Student: The target is the divalent-cation tolerance protein CutA from Alphaproteobacteria, possibly one domain of it, and the binder is a nanobody.
Target sequence: MSYFLVYVTTSSEYEATNIAEVVVKGRQAACANILGKSTSIYNWEGELKTETETVLLLKTTTEKLDPLIKRLKQIHSYECPCIIALGIQQGNADFLNWIAKEVS
Starting binder sequence: QVQLQESGGGLVQAGGSLRLSCAGSGRISSAGAMAWFRQAPGKEREFVSSITTRGDFTVYRDSVKGRFTIARDNAANAVYLQMNSLKPEDTAVYYCAAPRGSPPHYYWGQGTQVTVSS

The two are predicted to dock like this:
Amino acid sequence: MSYFLVYVTTSSEYEATNIAEVVVKGRQAACANILGKSTSIYNWEGELKTETETVLLLKTTTEKLDPLIKRLKQIHSYECPCIIALGIQQGNADFLNWIAKEVS
Amino acid sequence: QVQLQESGGGLVQAGGSLRLSCAGSGRISSAGAMAWFRQAPGKEREFVSSITTRGDFTVYRDSVKGRFTIARDNAANAVYLQMNSLKPEDTAVYYCAAPRGSPPHYYWGQGTQVTVSS
Repeated sequence: MSYFLVYVTTSSEYEATNIAEVVVKGRQAACANILGKSTSIYNWEGELKTETETVLLLKTTTEKLDPLIKRLKQIHSYECPCIIALGIQQGNADFLNWIAKEVS
Repeated sequence: QVQLQESGGGLVQAGGSLRLSCAGSGRISSAGAMAWFRQAPGKEREFVSSITTRGDFTVYRDSVKGRFTIARDNAANAVYLQMNSLKPEDTAVYYCAAPRGSPPHYYWGQGTQVTVSS
């Protein structure tokens, strides 16, 4: 059983909260952490931009990763959202087992 | 290129209602969400509400939840914001937004003024 931390950026804390509720209730993710205000720096159409976003972290299993990404794309406000999965190499086994149980 | 035109703003007494409309022209993406933002004088533009372009998921700012309703007219390439139980703090220029790639970029309308008197 493999586990994933899924990193998502959203336009606001309201979006992050609503997305989190959907995917946790739908058992595509076991839980969510909403990290408040973050600063995004990037180039857009030849200009350096600085914008405020909200970081959303989700925890899930291999079996639920593809359904989670699909659901995130469906409900996200961006045309091309940042949704990135990072494999969890190790962790507290009891917590990892809890993740698997909650998305089963 | 997408162009957006808001209408329906105006002056209303506290407790009243207004319905904002946003008509879009051009090719609006089938992915992402159309949204309403607002900006009061001297404040940053802030999120109000959004609806996915498919119409199946909505988000509201906490302070407007239960009072405002966003809706999409699939046939007319339009989005609406029904604003009930208006309060003086809702006074702002309201902007319609359509998705424009990533990161958080939008096509923006010119805005419509909403003024709520006490």
Everything we say about structure or outcome is a model's prediction, and no experiment has tested any of it.

Student: Step 1 makes three swaps in the binder, numbered sequentially along its chain: R54->Y in CDR2, plus G101->R and P104->G in CDR3. How does the trio do?

Tutor: It scores far below the starting design, which stays the incumbent. In the incumbent, G101 gives a backbone H-bond to the target's E79, P104 packs against the target's Y42, E53 and Y78, and R54 only grazes Q74. With all three swaps the model no longer places the binder confidently, so there are no new contacts to read. One plausible factor is that glycine at 104 has no side chain to cover Y42 and Y78, but the trio can't be split.

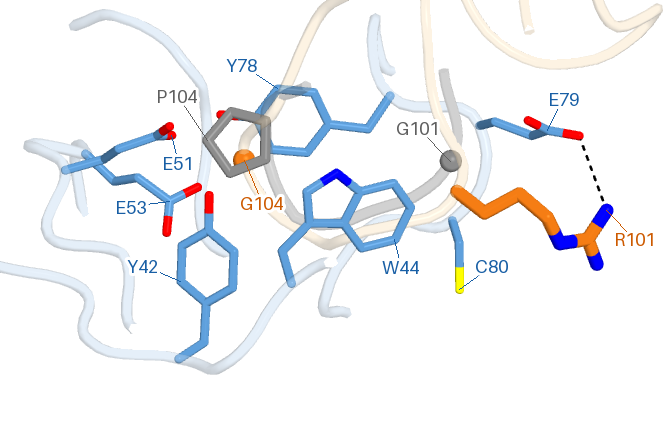
Close-up of P104->G and G101->R, with the old side chains in gray, the new ones in orange and target residues including Y42, Y78 and E79 in blue. In every panel, a dashed line is a polar contact in that particular model; the text counts only contacts that most of the models share.

Student: Step 2 stays in CDR3 with R100->Y + P103->E. What happens?

Tutor: The pair ranks far lower, and the incumbent stands. R100 had packed on the target's W44 and formed a salt bridge with E45, while P103 lay against Y42. Again the model finds no pose it trusts. Tyrosine can't replace the salt bridge, and glutamate brings negative charge to a surface that already holds E45, E53 and E79, so charge may be part of the trouble. Which swap matters more is open.

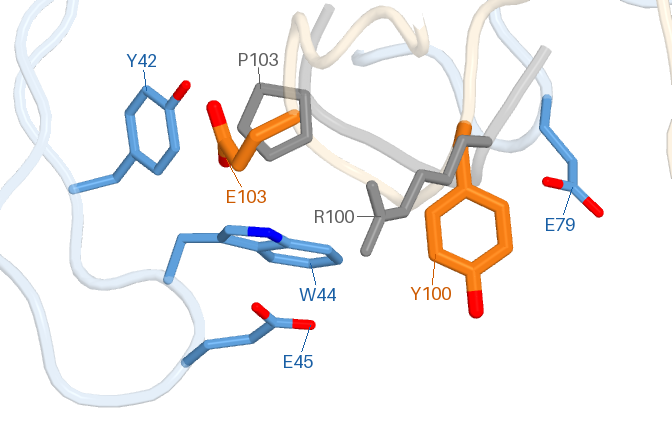
Close-up of P103->E and R100->Y, with target residues Y42, W44, E45 and E79.

Student: Step 3 pairs G32->Y in CDR1 with H105->R in CDR3. Better or worse?

Tutor: Predicted binding is far weaker, so neither swap is kept. H105 had H-bonded to the target's Y42 and packed on Y42, W44 and K49; R105 keeps only W44. Y32 adds no more than a light touch on E79. Elsewhere R100 gains a salt bridge with E79, while S29 and A31 in CDR1 let go of that residue. Arginine, long and charged, probably serves poorly where histidine had met Y42, though Y32 may share the blame.

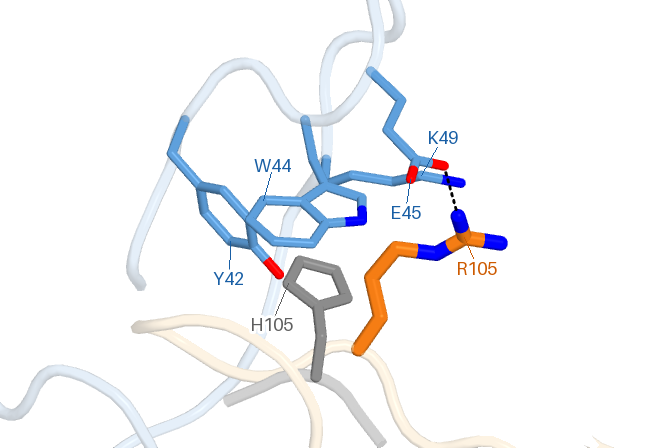
Close-up of H105->R, with target residues Y42, W44, E45 and K49.

Student: Step 4 tries G55->S in CDR2 with P99->L + H105->N in CDR3. Does a different residue at 105 change the picture?

Tutor: This trio scores above the incumbent and replaces it, so S55, L99 and N105 are carried forward. The side chain of S55 now H-bonds to the backbone of the target's Q74, where glycine had no steady contact. N105 keeps the H-bond to Y42 and the packing on W44. R54 reaches the backbone of K73, and R100 pairs with E79. S29 and A31 lose E79 here too, so that loss alone need not sink a design. Small polar side chains seem to suit 55 and 105, but the three swaps share the credit.

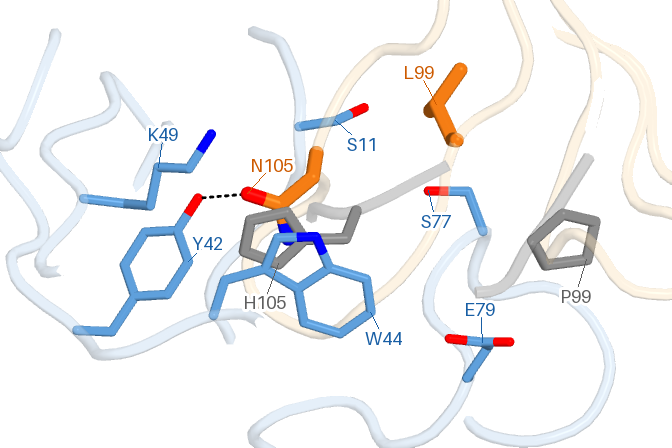
Close-up of H105->N and P99->L, with target residues including S11, Y42, W44 and S77.

Student: Step 5 goes for greasier side chains: G32->F in CDR1, with P103->I + P104->M in CDR3. How does that rank?

Tutor: Far lower than the incumbent, which is unchanged. P103 had packed on the target's Y42 and E53; P104 had packed on S11 and Y78 and given a backbone H-bond to Y42. The model offers no confident placement for the new trio. Bulky hydrophobic groups may be a poor match for a surface this rich in polar and charged residues, but the swaps came together and none can be singled out.

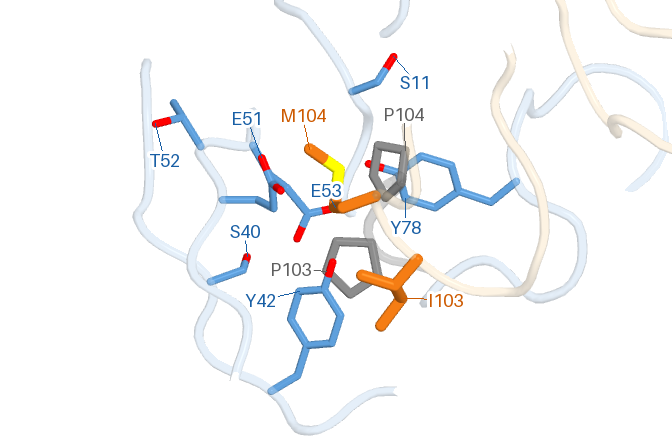
Close-up of P104->M and P103->I, with target residues including S11, Y42, E53 and Y78.

Student: Step 6 is a single swap, A33->Y in CDR1. What does a large ring do there?

Tutor: Predicted affinity is far lower, and A33 stays. Y33 still packs on the target's S77, as alanine did, so the damage shows up elsewhere: T52 loses S77, R54 loses its H-bond to the backbone of K73, and V59 loses E15. The likely reason is size, with tyrosine pushing the neighbouring CDR2 contacts out of place.

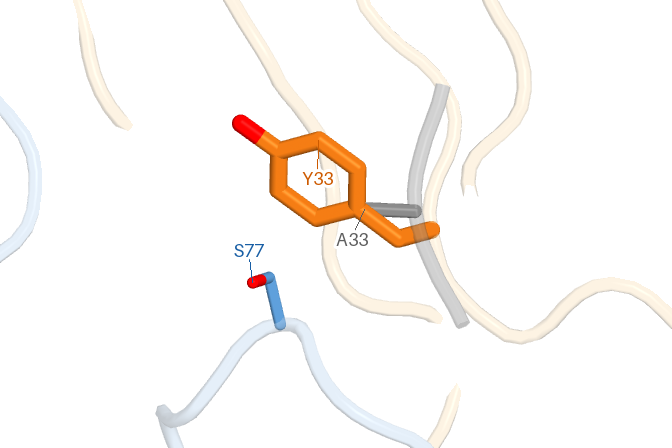
Close-up of A33->Y, with target residue S77.

Student: Step 7 is S102->H in CDR3. Does it matter?

Tutor: Hardly: predicted binding is about the same, and the incumbent keeps S102. The serine side chain had H-bonded to the backbone of the target's C80 and packed on Y78 and C80. H102 gives up the H-bond but keeps the packing, and histidine's larger surface may make up for what is lost.

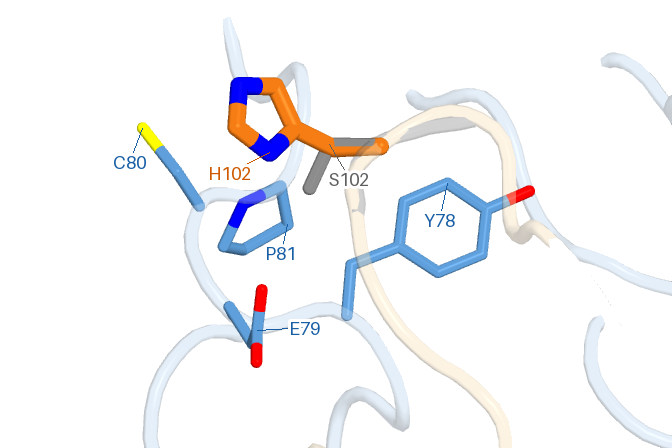
Close-up of S102->H, with target residues Y78, E79, C80 and P81.

Student: Step 8 spreads out: G32->P in CDR1, V59->G in CDR2 and Y107->F in CDR3. What is the verdict?

Tutor: It ranks far below the incumbent, and nothing is kept. V59 had packed on the target's Y14, E15 and N18, and Y107 had H-bonded to W44 and E45. The model has no confident pose for the variant. Glycine removes V59's side chain and phenylalanine lacks tyrosine's hydroxyl, so lost contacts at both places are a fair guess, with P32 a third suspect.

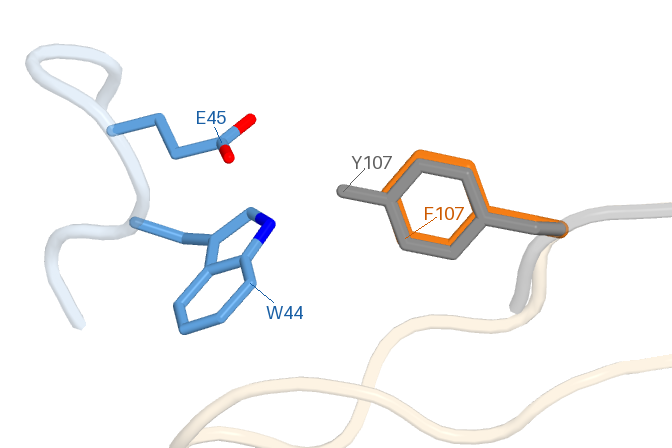
Close-up of Y107->F, laid onto the earlier design's pose, with target residues W44 and E45.

Student: Step 9 swaps only Y106->Q, in CDR3. Is that residue important?

Tutor: It appears so: the variant scores far below the incumbent. Yet Y106 only brushes the target's S11, and Q106 has no steady contact at all. The larger losses are at its neighbours, where R100 comes off W44 and P104 loses its backbone H-bond to Y42. Perhaps the aromatic ring helps hold the loop in shape, though the contacts don't prove that.

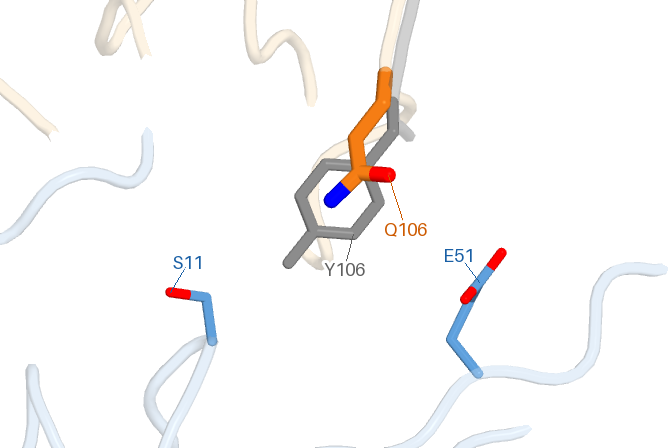
Close-up of Y106->Q, with target residues S11 and E51.

Student: Step 10 is G101->S, a very small change in CDR3. Does it pass?

Tutor: No, predicted binding is much weaker, and G101 remains. The glycine's backbone H-bond to the target's E79 disappears, and S101 packs on W44 instead. R100 loses both W44 and its salt bridge with E79, and N105 loses its H-bond to Y42. Even a small side chain seems to cost the loop the freedom that glycine allows.

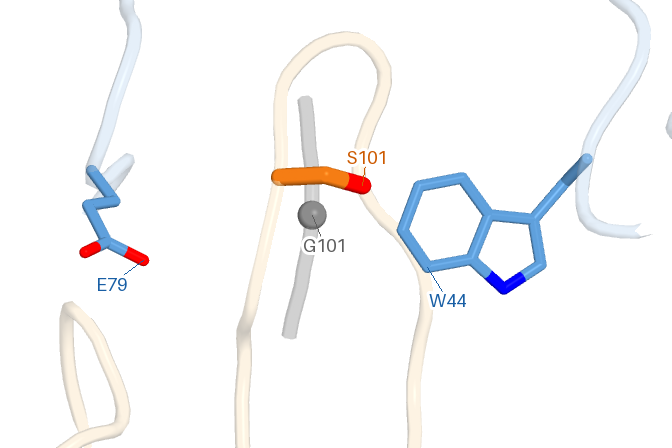
Close-up of G101->S, with target residues W44 and E79.

Student: Step 11 returns to 102 with S102->Y. Does it behave like histidine?

Tutor: Not quite: it ranks lower than the incumbent, though not drastically. Y102 touches only the target's C80, without serine's H-bond or its packing on Y78. R100 also leaves W44, and N105 loses its H-bond to Y42. Tyrosine is bulkier than histidine and may shift the loop.

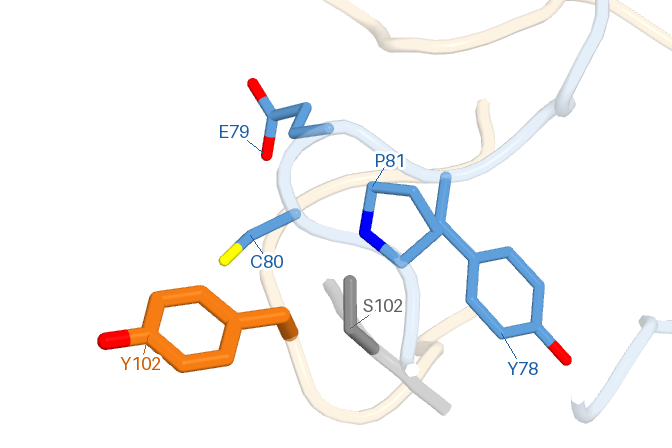
Close-up of S102->Y, with target residues Y78, E79, C80 and P81.

Student: Step 12 is P103->R, alone in CDR3. What does a positive charge do at 103?

Tutor: Predicted binding is improved, and R103 joins the incumbent. It still packs on the target's Y42, and it trades proline's packing on E53 for a salt bridge with that residue. L99 also settles onto S77 and Y78, while S102 loses its H-bond to C80. Opposite charges meeting at E53 are the simplest explanation.

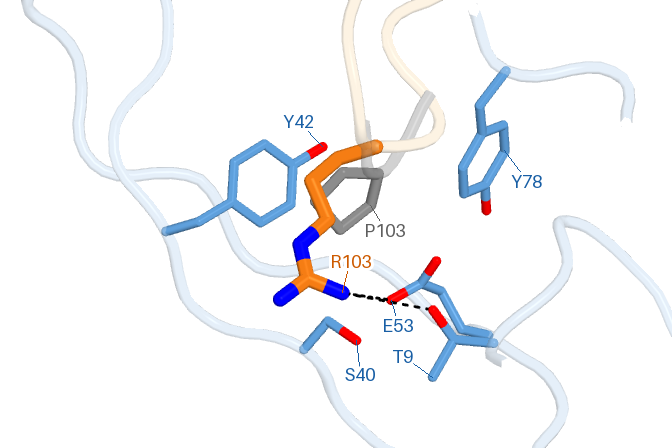
Close-up of P103->R, with target residues including Y42, E53 and Y78.

Student: Step 13 combines S102->E + N105->T in CDR3. How does it compare?

Tutor: It scores far below the incumbent, so both swaps are dropped. N105 had H-bonded to the target's Y42 and K49 and packed on Y42 and W44; T105 barely meets either aromatic. E102 still packs on C80, but R100 loses W44 and its salt bridge with E79. Threonine probably can't match asparagine's H-bonding here, although E102 may contribute to the drop.

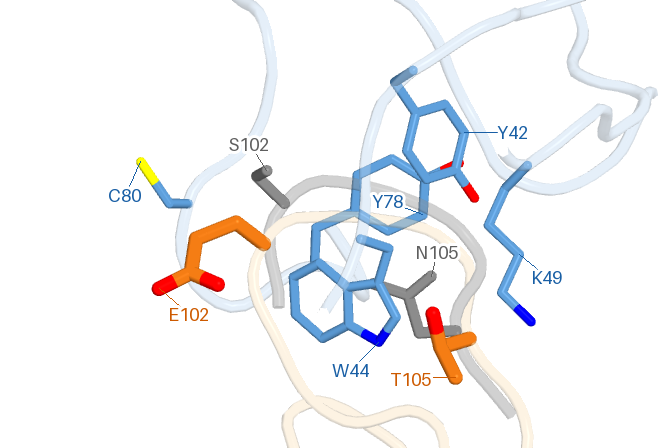
Close-up of N105->T and S102->E, with target residues including Y42, W44, K49 and C80.

Student: Step 14 is L99->V + R100->E, side by side in CDR3. Any gain?

Tutor: None; predicted affinity is lower, and the incumbent holds. V99 keeps the target's Y78 but loses S77. E100 has no steady contact, where R100 had packed on W44 and paired with E79. Glutamate near E79 sets like charges against each other, a likely part of the cost.

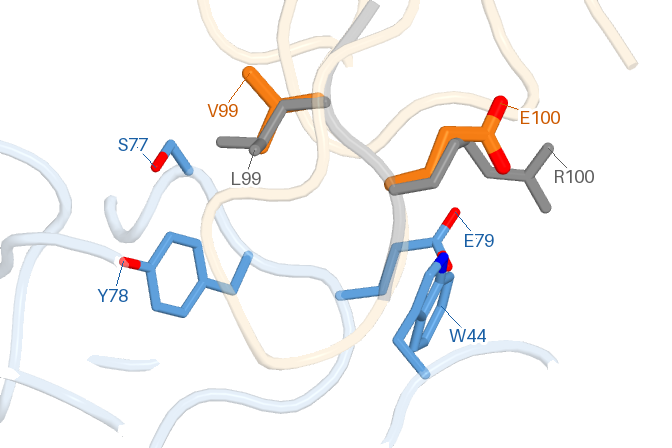
Close-up of L99->V and R100->E, with target residues W44, S77, Y78 and E79.

Student: Step 15 tries R100->Y again, now with Y107->R. Same fate as before?

Tutor: No, this time predicted binding is essentially unchanged, and the incumbent stays as it is. Y100 still packs on the target's W44 but gives up the salt bridge with E79. R107 gives up tyrosine's H-bonds to W44 and E45 for a salt bridge with E45. One charge pair is lost and another made, which may be why the total hardly moves.

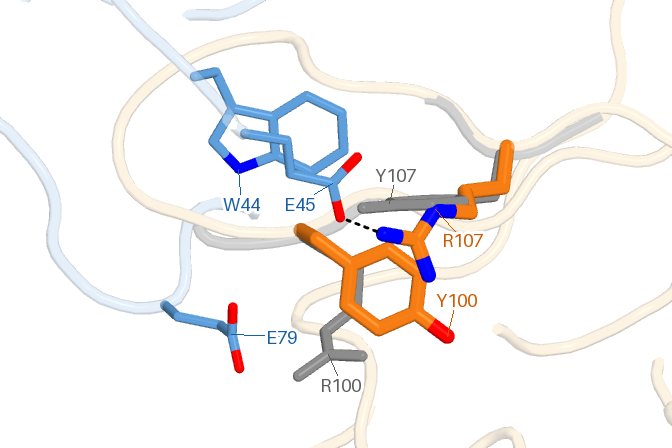
Close-up of R100->Y and Y107->R, with target residues W44, E45 and E79.

Student: Step 16 pairs I28->L in CDR1 with R103->H in CDR3. Does giving up that arginine hurt?

Tutor: Apparently not: the pair ranks higher and becomes the incumbent, with L28 and H103 carried forward. H103 keeps its packing on the target's Y42 but loses the salt bridge with E53. The backbone of G101 gains an H-bond with that of C80. L28, like I28, has no steady contact. An aromatic histidine may suit Y42 well, but the contacts don't fully explain the gain, and the two swaps weren't separated.

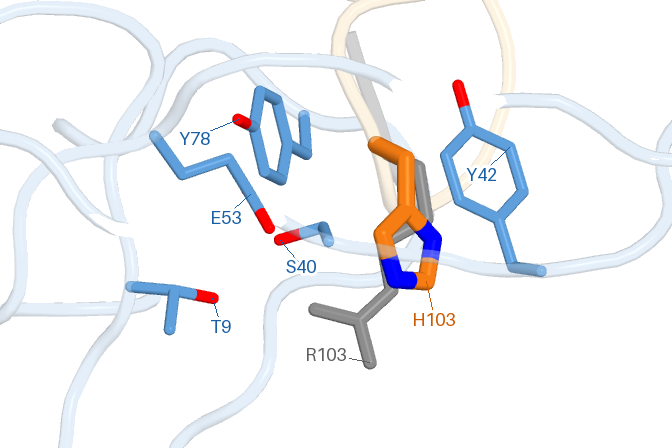
Close-up of R103->H, with target residues including Y42, E53 and Y78.

Student: So which design finishes on top?

Tutor: The one from step 16, which is predicted to be far better than the start. It carries L28, S55, L99, H103 and N105.
Final binder sequence: QVQLQESGGGLVQAGGSLRLSCAGSGRLSSAGAMAWFRQAPGKEREFVSSITTRSDFTVYRDSVKGRFTIARDNAANAVYLQMNSLKPEDTAVYYCAALRGSHPNYYWGQGTQVTVSS

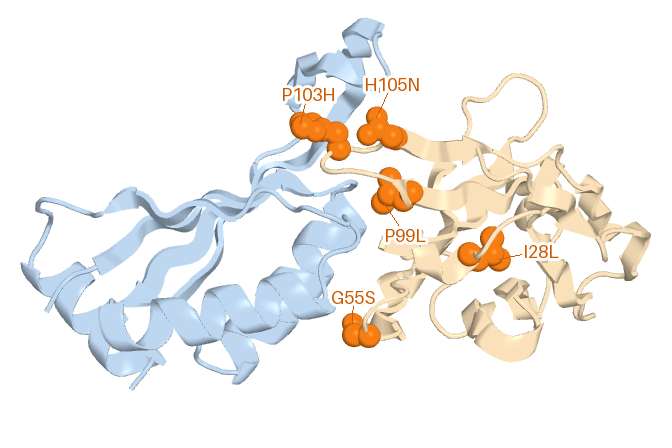
The whole final complex, with the target in pale blue, the binder in pale orange and the side chains that differ from the start as orange spheres.

Student: What does this target want from a binder?

Tutor: The predictions favor a CDR3 that covers Y42 and W44 while its backbone meets the loop around E79 and C80. Keep glycine at 101: serine alone was costly, and arginine failed in a group. At 105, asparagine looks best, reaching Y42 and W44; arginine and threonine both came in failing groups. At 100, arginine packs on W44 and pairs with E79; tyrosine held up in one pairing but not another, and glutamate looks unwise. Position 103 needs a side chain that lies on Y42, and arginine or histidine serves, whereas glutamate and isoleucine appeared only in poor combinations. Keep 102 modest in size, since serine and histidine rank alike and tyrosine is worse. Keep Y106 too, despite its scant contact.

Beyond CDR3, alanine at 33 should stay small. Serine at 55 adds a polar contact with the backbone of Q74, while F57 and V59 offer hydrophobic cover for the helix around N18; F57 was never varied, and V59 only within a failing group. Leave G32 and P104 alone for now, because every swap there came in a group that ranked far lower, though none was tested singly. Above all, avoid adding negative charge near E45, E53 and E79, and avoid bulk where the loops sit close to the target.